# Antibody changes against a Chryseobacterium sigma-70 region 2 protein

The target is an RNA polymerase sigma-70 region 2 domain-containing protein from Chryseobacterium: MKTNSIRKYSDNELHLLIQKKNKTAFTLLYEYYGSMIYGLAMHALKSKELADEIVELTFIKVWDSIHLFKLQKKTFCMWLVGLFIATAQDYLESKNIEFVFKNSGFPSFTFEIIGEKAC

The starting binder is an antibody Fv: VH: QVQLVESGGGVVRPGRSLRLSCAASGFRFRLALINWVRQAPGKGLEWVAYIFVLLSDIYYRDSVKGRFTISRDDSKNTLYLQMNSLRTEDTAVYYCARFRERTSKNPNNKLDEDVWGLGTTVTVSS VL: DIVMTQSPLSLSVTPGEPASISCRSSQSLVDSDGNNFLDWYLQKPGHSPQLLIYLASNRYSGVPDRFSGSGSGTEYTLKISRVEAEDVGVYYCMQSFEVPVTFGQGTKLEIK

Folding the sequences together gives this model.
Amino acid sequence: MKTNSIRKYSDNELHLLIQKKNKTAFTLLYEYYGSMIYGLAMHALKSKELADEIVELTFIKVWDSIHLFKLQKKTFCMWLVGLFIATAQDYLESKNIEFVFKNSGFPSFTFEIIGEKAC
Amino acid sequence: QVQLVESGGGVVRPGRSLRLSCAASGFRFRLALINWVRQAPGKGLEWVAYIFVLLSDIYYRDSVKGRFTISRDDSKNTLYLQMNSLRTEDTAVYYCARFRERTSKNPNNKLDEDVWGLGTTVTVSS
Amino acid sequence: DIVMTQSPLSLSVTPGEPASISCRSSQSLVDSDGNNFLDWYLQKPGHSPQLLIYLASNRYSGVPDRFSGSGSGTEYTLKISRVEAEDVGVYYCMQSFEVPVTFGQGTKLEIK
Repeated sequence: MKTNSIRKYSDNELHLLIQKKNKTAFTLLYEYYGSMIYGLAMHALKSKELADEIVELTFIKVWDSIHLFKLQKKTFCMWLVGLFIATAQDYLESKNIEFVFKNSGFPSFTFEIIGEKAC
Repeated sequence: QVQLVESGGGVVRPGRSLRLSCAASGFRFRLALINWVRQAPGKGLEWVAYIFVLLSDIYYRDSVKGRFTISRDDSKNTLYLQMNSLRTEDTAVYYCARFRERTSKNPNNKLDEDVWGLGTTVTVSS
Repeated sequence: DIVMTQSPLSLSVTPGEPASISCRSSQSLVDSDGNNFLDWYLQKPGHSPQLLIYLASNRYSGVPDRFSGSGSGTEYTLKISRVEAEDVGVYYCMQSFEVPVTFGQGTKLEIK
């Protein structure tokens, strides 16, 4: 397996490379998981504008927080989904958007938007 | 609608510089992986470079490394290809393209689009 | 760099007849998950390239079912079951297995 090749690294290899701030490994991670997170975001939020923003923020947090990932406790996919959920909650709260988070079992979850708070 | 539009082509003499633009619309610019591909007259396609915008992860083909530089203006959703020390072999139509995203391992794929601009012509001649 | 070699480089076909284009890579394009990172493009005269087949065998959205792709490893084939006038142009294989991304030389398809 080529360590410098796009689209060839395992999740183990990717997270170690990203911890060392390897931008190409981060690009590959986005290419492996970006469509999954977009799908979850579109399903969960029902808004392209919110989904786009929150997905971007999620991958920024991957870059900043990958050192906190513990392989022996979670798969990378599970960690990433948790990071997306937390990022979405933080984002909606920061914009004073009221919501109800419903988790019918992974991966079925939604953020039901109620409305914006007056202040 | 997803769109890429190139501009900035022209005719220049060898050794001079030219800056191409690639304006993006209809998708989140900072999550884009954008390629430059060129095609010399009567020749095949040749990949030139790419950028993943979010972190400015950039790679160049060897023949242009050190001469070509990608930069970005996020406020205009626009990428630039600065081409310095131009040679006659750089003569081509230059495309910017967003290739279809590589398949993720999950079942919740979004629809991915393969998007090419119409190209802008660069001619380097004495 | 991965060298992509297409054959034939030129093809003249009677309308309604089949056509076949081969693409060989200098190294395997298969990742650890079994994906073949080989795409087929058509460039019609005066147009930008358009995607036909991705990951060796999947038809892109809107591509007629007369187009099919096959192959694995280092050998790949694009087939057109019944060539139509609108299929005229230059066909390219492209590998995205590693950087730099590389294309085959192109196969020009013409109607007799």

The site is mostly helical, with aromatic and aliphatic target residues (F26, Y30, F59, I60, W63) alongside acidic ones (E31, D52, E53, E56). Binder residues are marked HC for heavy chain or LC for light chain, and unmarked residues are the target's. Numbering runs sequentially along each chain.

All structures and outcomes here are model predictions, and none has been measured. Each round is compared with the reference, the best design so far.

## Round 1: HC N106D

HC N106, in CDR-H3, only grazes target S35 and M36. What does the change HC N106D do?

The variant is a poorer predicted binder, so the start remains the reference. The model cannot place it confidently on the target, leaving no contacts to explain the result.

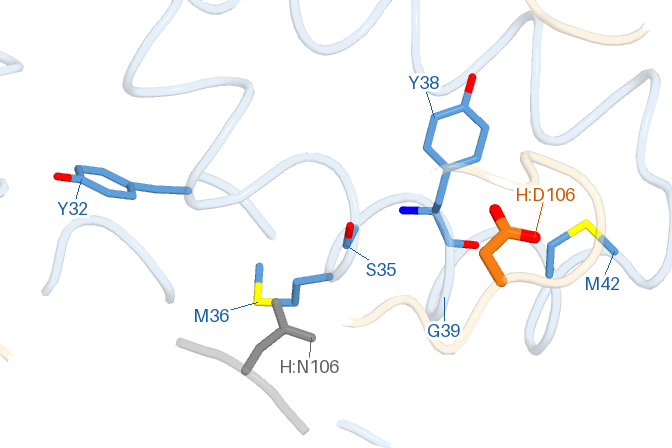
HC N106D laid onto the earlier pose near S35 and M36, with the old side chain gray, the new one orange and target residues blue. Only one of the repeated predictions is pictured each time, with dashes for its possible hydrogen bonds; the discussion ignores those that don't recur across predictions.

## Round 2: HC N108G

HC N108, also in CDR-H3, makes no consistent contact with the target. How does HC N108G fare?

Predicted affinity falls, and the change is dropped. No reliable pose emerges. Glycine allows more backbone freedom and may loosen the loop, though the contacts cannot confirm this.

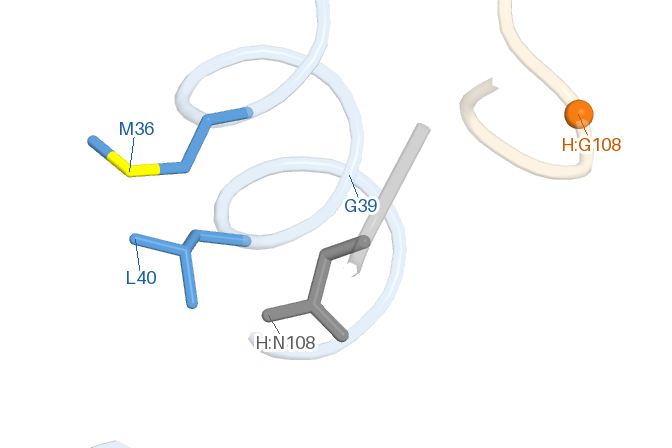
HC N108G laid onto the earlier pose, with target M36, G39 and L40.

## Round 3: LC V101R

LC V101 sits in CDR-L3 without a stable target contact. What follows from LC V101R?

Predicted affinity rises sharply, and this variant becomes the reference. The arginine forms a salt bridge with target E31, while HC R102 gains packing against E31 and HC E101 against S35. A long, positive side chain probably reaches a carboxylate that valine can neither reach nor complement.

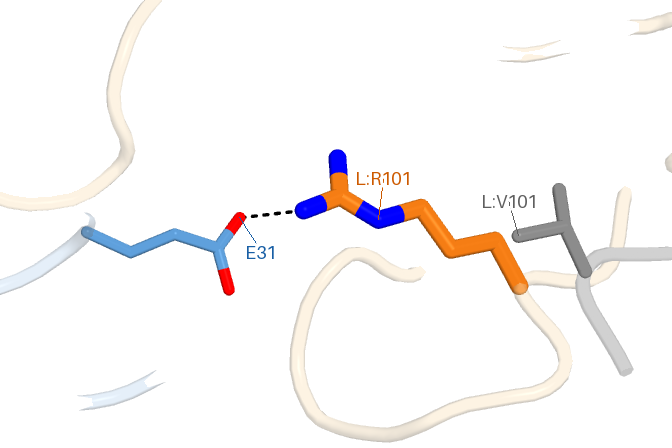
LC V101R with target E31.

## Round 4: HC K110P

HC K110, in CDR-H3, lies against target Y38 in the starting design but has no lasting contact in the current reference. What is the effect of HC K110P?

The variant is predicted to bind better, and the change is carried forward. Proline rests against Y38, although LC F97 loses its packing with R7. The proline ring plausibly suits an aromatic surface and may also steady the loop.

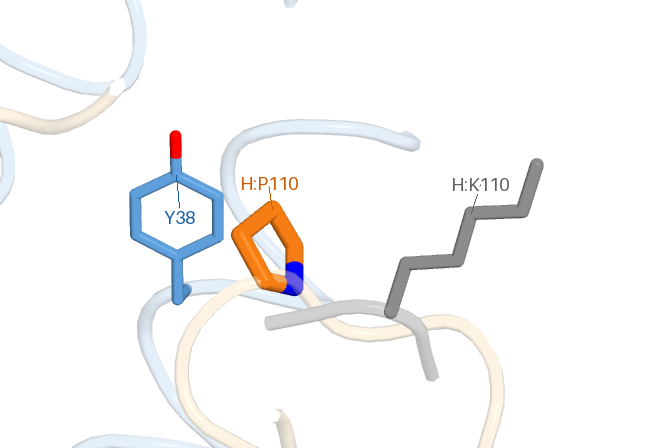
HC K110P with target Y38.

## Round 5: HC R28K, HC F52Y, LC D31Q

HC R28 (CDR-H1) contacts target D52 and forms salt bridges with E53 and E56. HC F52 (CDR-H2) lies against F26, T27 and Y30, while LC D31 (CDR-L1) has no regular partner. How do HC R28K, HC F52Y and LC D31Q fare together?

This design is less likely to bind, by the model, and is set aside. Lysine keeps the salt bridges, tyrosine keeps the same neighbours, and glutamine brushes R7 and Y32. Such similar contacts do not explain the decline.

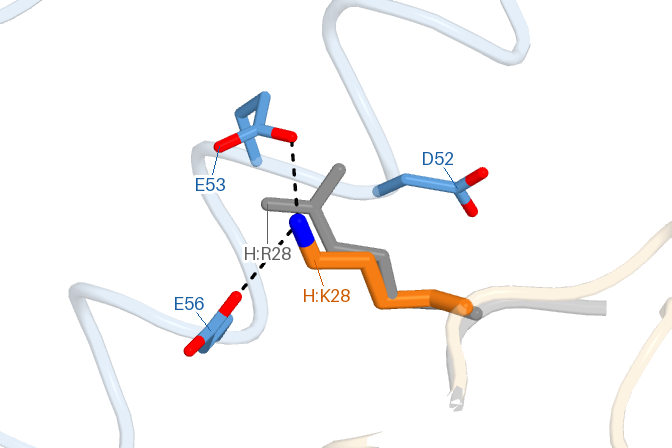
HC R28K with target D52, E53 and E56.

## Round 6: HC L31F, HC Y50R, HC R102Y

HC L31 (CDR-H1) nestles against target Y30, V55 and E56, with a backbone hydrogen bond to Y30. HC Y50 (CDR-H2) contacts T27, and HC R102 (CDR-H3) contacts E31. What happens with HC L31F, HC Y50R and HC R102Y?

The result is a far poorer predicted binder, and the reference stands. Phenylalanine retains the packing but not the hydrogen bond, and the other new residues only skim their partners. HC L54 loses F59, CDR-H3 loses hydrogen bonds to S35, and HC E101 sits close to the like-charged E31. Disturbed packing and repulsion may both contribute, but no change is isolated.

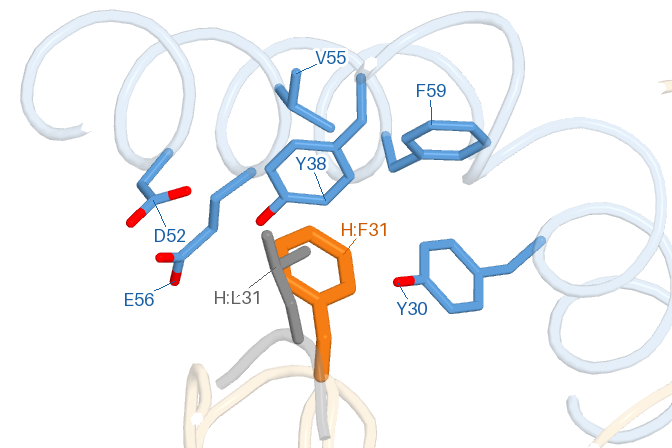
HC L31F with target Y30, V55, E56 and F59.

## Round 7: HC E101G, LC D31L, LC E98D

HC E101 (CDR-H3) lies against target E31, G34 and S35 and hydrogen-bonds to the S35 backbone. LC D31 has no steady partner, and LC E98 (CDR-L3) grazes K2. Where do HC E101G, LC D31L and LC E98D lead?

They give a better predicted binder, which becomes the reference. LC L31 packs against R7 and Y32, LC D98 hydrogen-bonds to S5, and LC D33 gains a hydrogen bond and packing with Y32. HC G101 hardly reaches S35, and CDR-H3 gives up hydrogen bonds to E31 and S35. The new light-chain contacts and the removal of an acid beside E31 may outweigh those losses, but the credit belongs to the set.

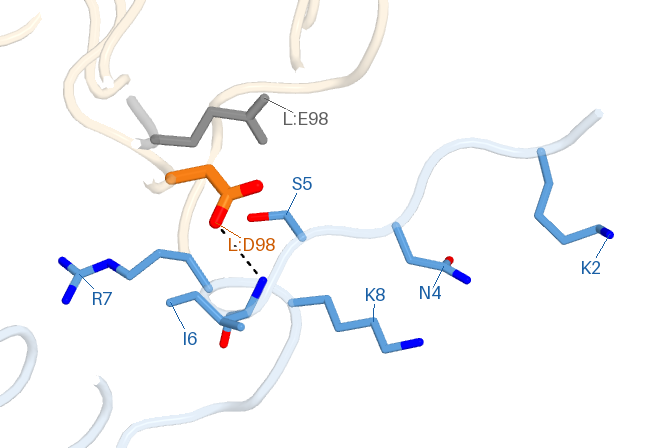
LC E98D with target K2, S5 and R7.

## Round 8: HC G101L, HC S104R, HC N108R

Within CDR-H3, HC G101 brushes target S35, HC S104 rests against it, and HC N108 has no lasting contact. What comes of HC G101L, HC S104R and HC N108R?

Predicted affinity is about the same, so the reference stays. Leucine contacts Y30, E31, G34 and S35, HC R104 contacts S35 and M36, and HC R108 finds no partner. LC F37 loses its packing with Y32. Extra contacts in this loop apparently need not bring a net gain.

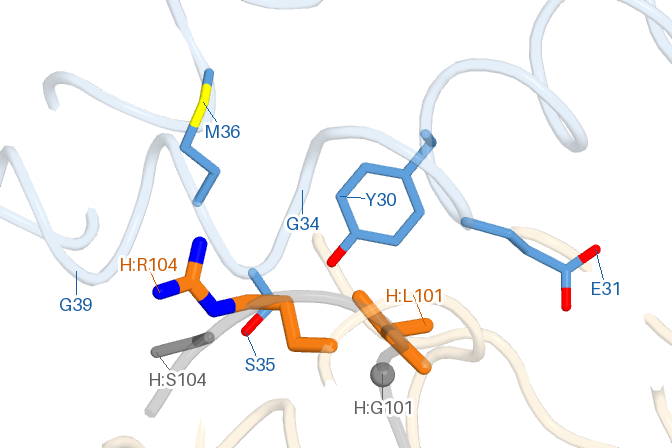
HC G101L and HC S104R with target Y30, E31, G34, S35 and M36.

## Round 9: HC S104N

HC S104 rests against target S35. Does HC S104N alone make a difference?

The variant is predicted to bind about equally well and is not kept. Asparagine has no stable contact, and HC T103 loses its hydrogen bond to the Y32 backbone. A new one from HC D112 to S35 may compensate.

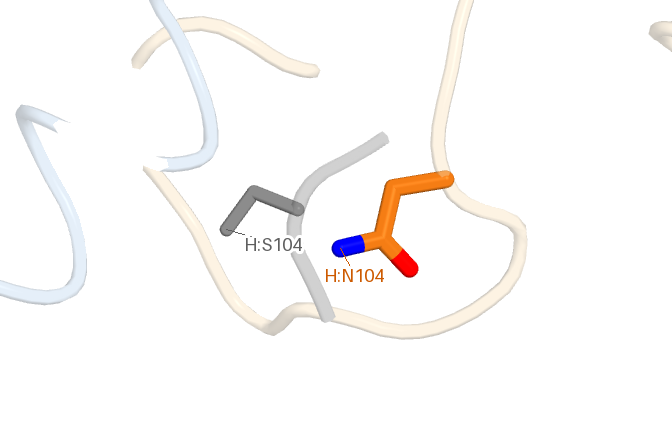
HC S104N, with the old binder laid onto the new pose and no target residue close enough to draw.

## Round 10: HC R28T, HC Y50T, LC F97G

HC R28 pairs with target E53 and E56, and HC Y50 contacts T27. LC F97 (CDR-L3) holds R7 through packing and a backbone hydrogen bond. How does the design respond to HC R28T, HC Y50T and LC F97G?

It is predicted to bind worse, and the changes are discarded. HC T28 hydrogen-bonds to Y38 and D52 but forms no salt bridges. HC T50 loses T27, LC G97 merely grazes I6, and HC L54 loses E56 and F59. New hydrogen bonds, including ones elsewhere to K48 and T24, seem not to repay the lost charge pairing and packing.

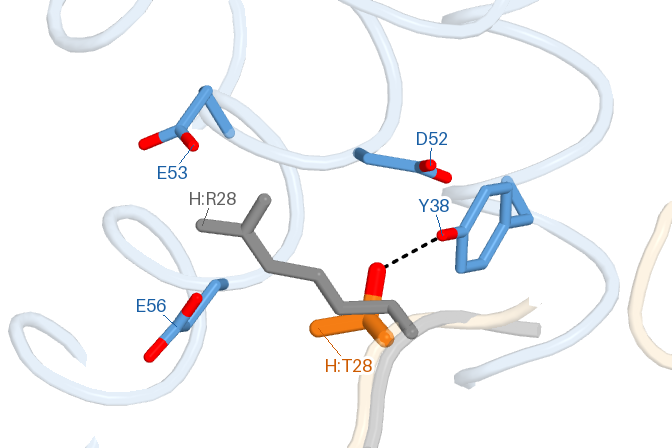
HC R28T with target Y38, D52, E53 and E56.

## Round 11: HC F52M, HC L54V, LC F97D

In CDR-H2, HC F52 covers target F26, T27 and Y30, and HC L54 meets F26, E56, F59 and I60. LC F97 holds R7. What do HC F52M, HC L54V and LC F97D bring?

Predicted affinity falls, leaving the reference in place. Methionine misses F26, valine keeps only F26 and I60, and aspartate makes no steady contact despite R7's opposite charge. HC L31 also loses its packing with Y30. Thinner coverage of the hydrophobic patch is a likely cause, though the changes cannot be separated.

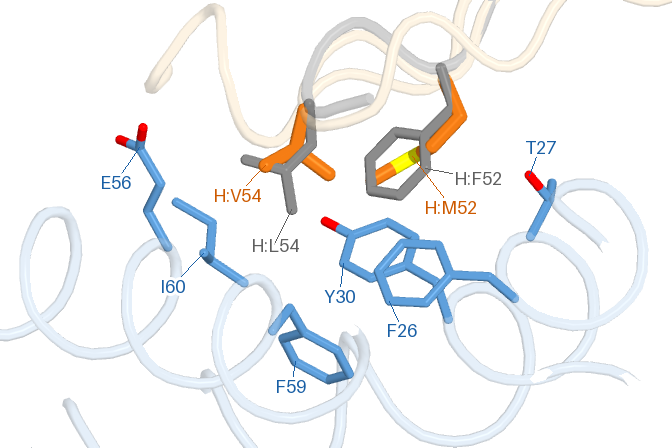
HC L54V and HC F52M with target F26, Y30, F59 and I60.

## Round 12: HC R102K

HC R102 lies against target E31. How does HC R102K compare?

By the model, it is about as likely to bind, and the reference keeps arginine. Lysine contacts E31 and Y32, while HC T103 gains a backbone hydrogen bond to S35. Either long, positive side chain seems to suit this place beside an acid.

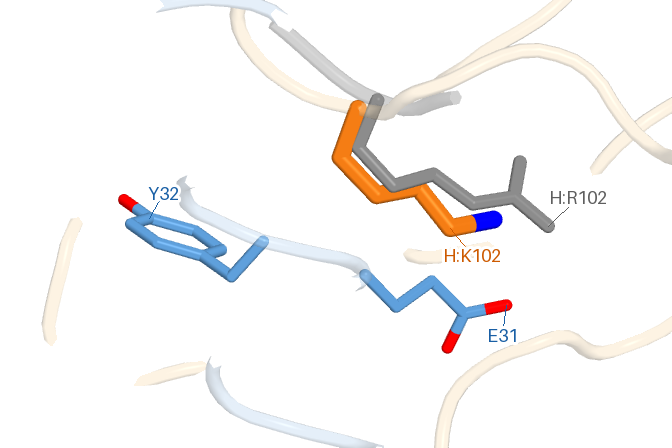
HC R102K with target E31 and Y32.

## Round 13: HC Y50A, HC L54D, HC S104T

HC Y50 contacts target T27, HC L54 sits among F26, E56, F59 and I60, and HC S104 contacts S35. What results from HC Y50A, HC L54D and HC S104T?

The variant is predicted to bind far worse and is dropped. It adopts a different pose, with aspartate against A86 and neither of the other new residues steadily engaged. An acid probably fits badly in a hydrophobic patch next to E56, although the accompanying changes may contribute.

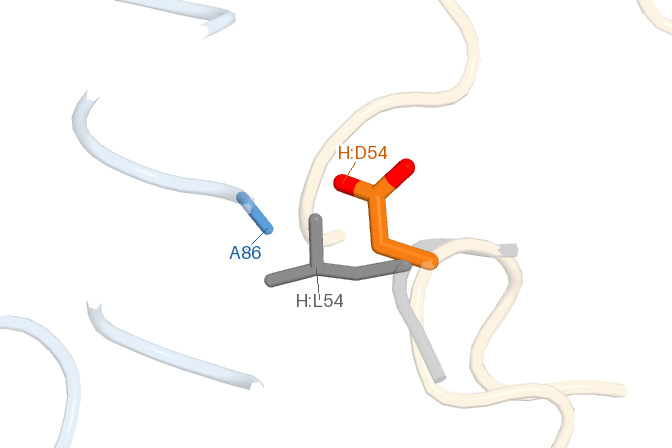
HC L54D with target A86, the old binder laid onto the new pose.

## Round 14: HC N106D, LC S32E, LC D98E

HC N106 now brushes target G39, LC S32 (CDR-L1) brushes S10, and LC D98 hydrogen-bonds to S5. What happens with HC N106D, LC S32E and LC D98E?

Predicted affinity holds roughly level, and the reference is unchanged. LC E98 forms a salt bridge with R7 as LC F97 lets go of it, possibly an even trade. LC E32 still only skims S10, and HC D106 has no stable partner. The cost of HC N106D in round 1 is not evident here, so it may depend on context or be offset.

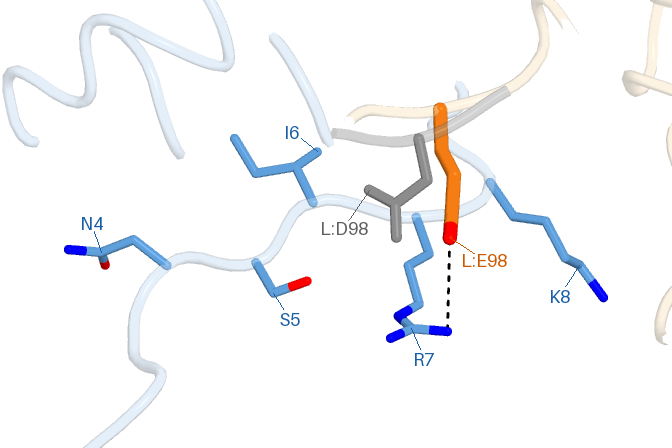
LC D98E with target S5, I6 and R7.

## Round 15: HC R28F, HC L31Y, HC N109R

HC R28 pairs with target E53 and E56, HC L31 fits against Y30, V55 and E56, and HC N109 (CDR-H3) hydrogen-bonds to the S35 backbone. How do HC R28F, HC L31Y and HC N109R fare?

The model finds this design far less likely to bind, so the reference stays. With no dependable pose, the new contacts are unknown. Phenylalanine cannot form salt bridges and tyrosine may crowd the leucine's space, but neither is established as the cause.

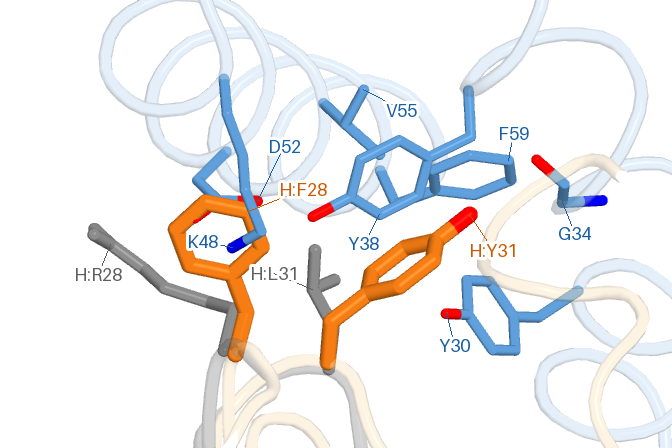
HC L31Y and HC R28F laid onto the earlier pose, with target Y30, Y38, D52 and V55.

## Round 16: LC Q27L

LC Q27, in CDR-L1, has no consistent target contact. What does LC Q27L do?

The variant is a comparable predicted binder and is not adopted. Leucine finds no partner either, which probably explains the result, although HC N109 gains packing against Y38.

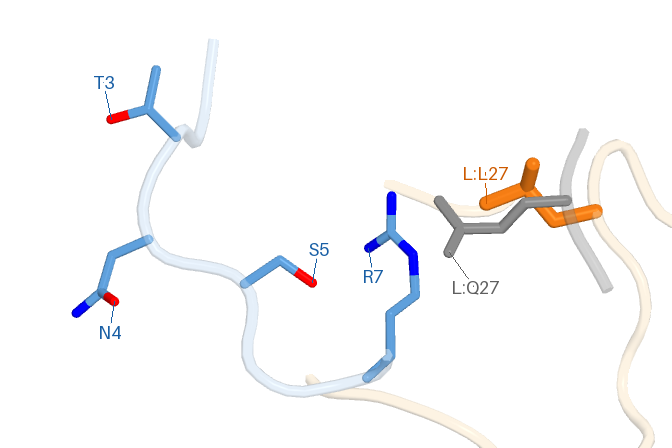
LC Q27L with target T3, N4, S5 and R7.

## Round 17: HC L55I, HC S104G, LC F97Y

HC L55 (CDR-H2) lies against target K23, F26 and W63, with a backbone hydrogen bond to K23. HC S104 contacts S35, and LC F97 holds R7. What follows from HC L55I, HC S104G and LC F97Y?

Predicted affinity hardly moves, and the reference stands. Isoleucine preserves leucine's contacts, glycine grazes S35, and tyrosine stays against R7 without the backbone hydrogen bond. Similar side chains at HC 55 and LC 97 appear to keep enough of the packing.

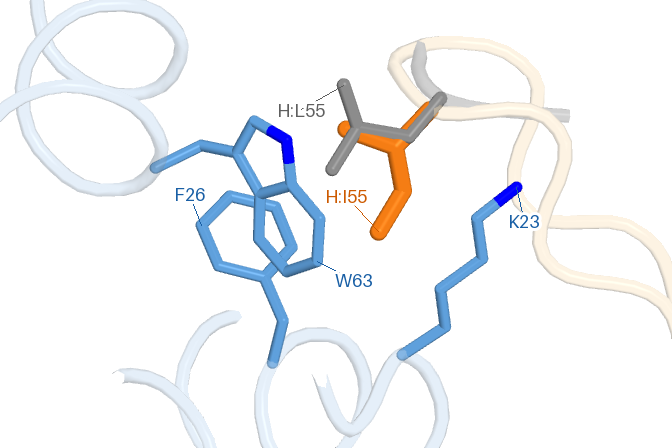
HC L55I with target K23, F26 and W63.

## The best design and what the predictions favor

The best design overall is the reference set in round 7, carrying LC V101R, HC K110P, HC E101G, LC D31L and LC E98D. It is a far better predicted binder than the start, with a confidently modelled interface.

Its sequence is: VH: QVQLVESGGGVVRPGRSLRLSCAASGFRFRLALINWVRQAPGKGLEWVAYIFVLLSDIYYRDSVKGRFTISRDDSKNTLYLQMNSLRTEDTAVYYCARFRGRTSKNPNNPLDEDVWGLGTTVTVSS VL: DIVMTQSPLSLSVTPGEPASISCRSSQSLVLSDGNNFLDWYLQKPGHSPQLLIYLASNRYSGVPDRFSGSGSGTEYTLKISRVEAEDVGVYYCMQSFDVPRTFGQGTKLEIK

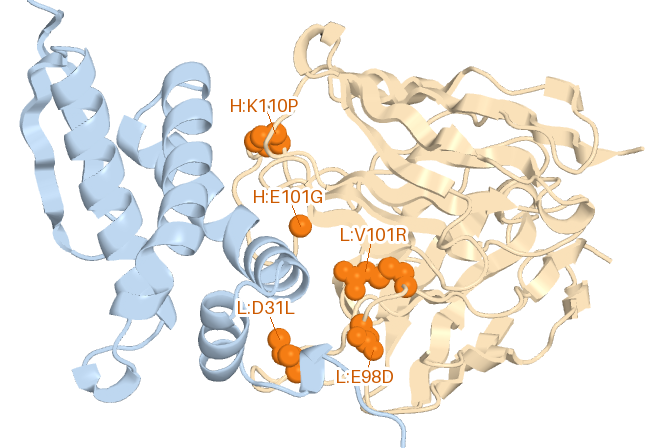
The whole final complex, with the target pale blue, the binder pale orange and side chains that differ from the start as orange spheres.

The predictions favor positive side chains facing the target's acids. Arginine at LC 101, paired with E31, has the clearest support, and either arginine or lysine serves at HC 102. HC R28 and HC R30 supply the salt bridges to the E53 and E56 patch.

They also favor hydrophobic coverage of F26, Y30, V55, F59, I60 and W63, provided by HC L31, HC F52, HC L54 and leucine or isoleucine at HC 55, with HC Y50 against neighbouring T27. Proline at HC 110 suits Y38. Around S5, R7 and Y32, the favored design has LC L31, an acid at LC 98 and an aromatic residue at LC 97. HC 104 and LC 27 appear tolerant.

The predictions disfavor sets of changes that shorten or charge HC L54, put an aromatic ring at HC 31, or replace HC R28, HC Y50 or HC F52, though individual blame remains uncertain. An acid at HC 101, beside E31, may also be best avoided. Even CDR-H3 residues with little contact deserve care, since HC N106D and HC N108G each lower predicted affinity in the starting design.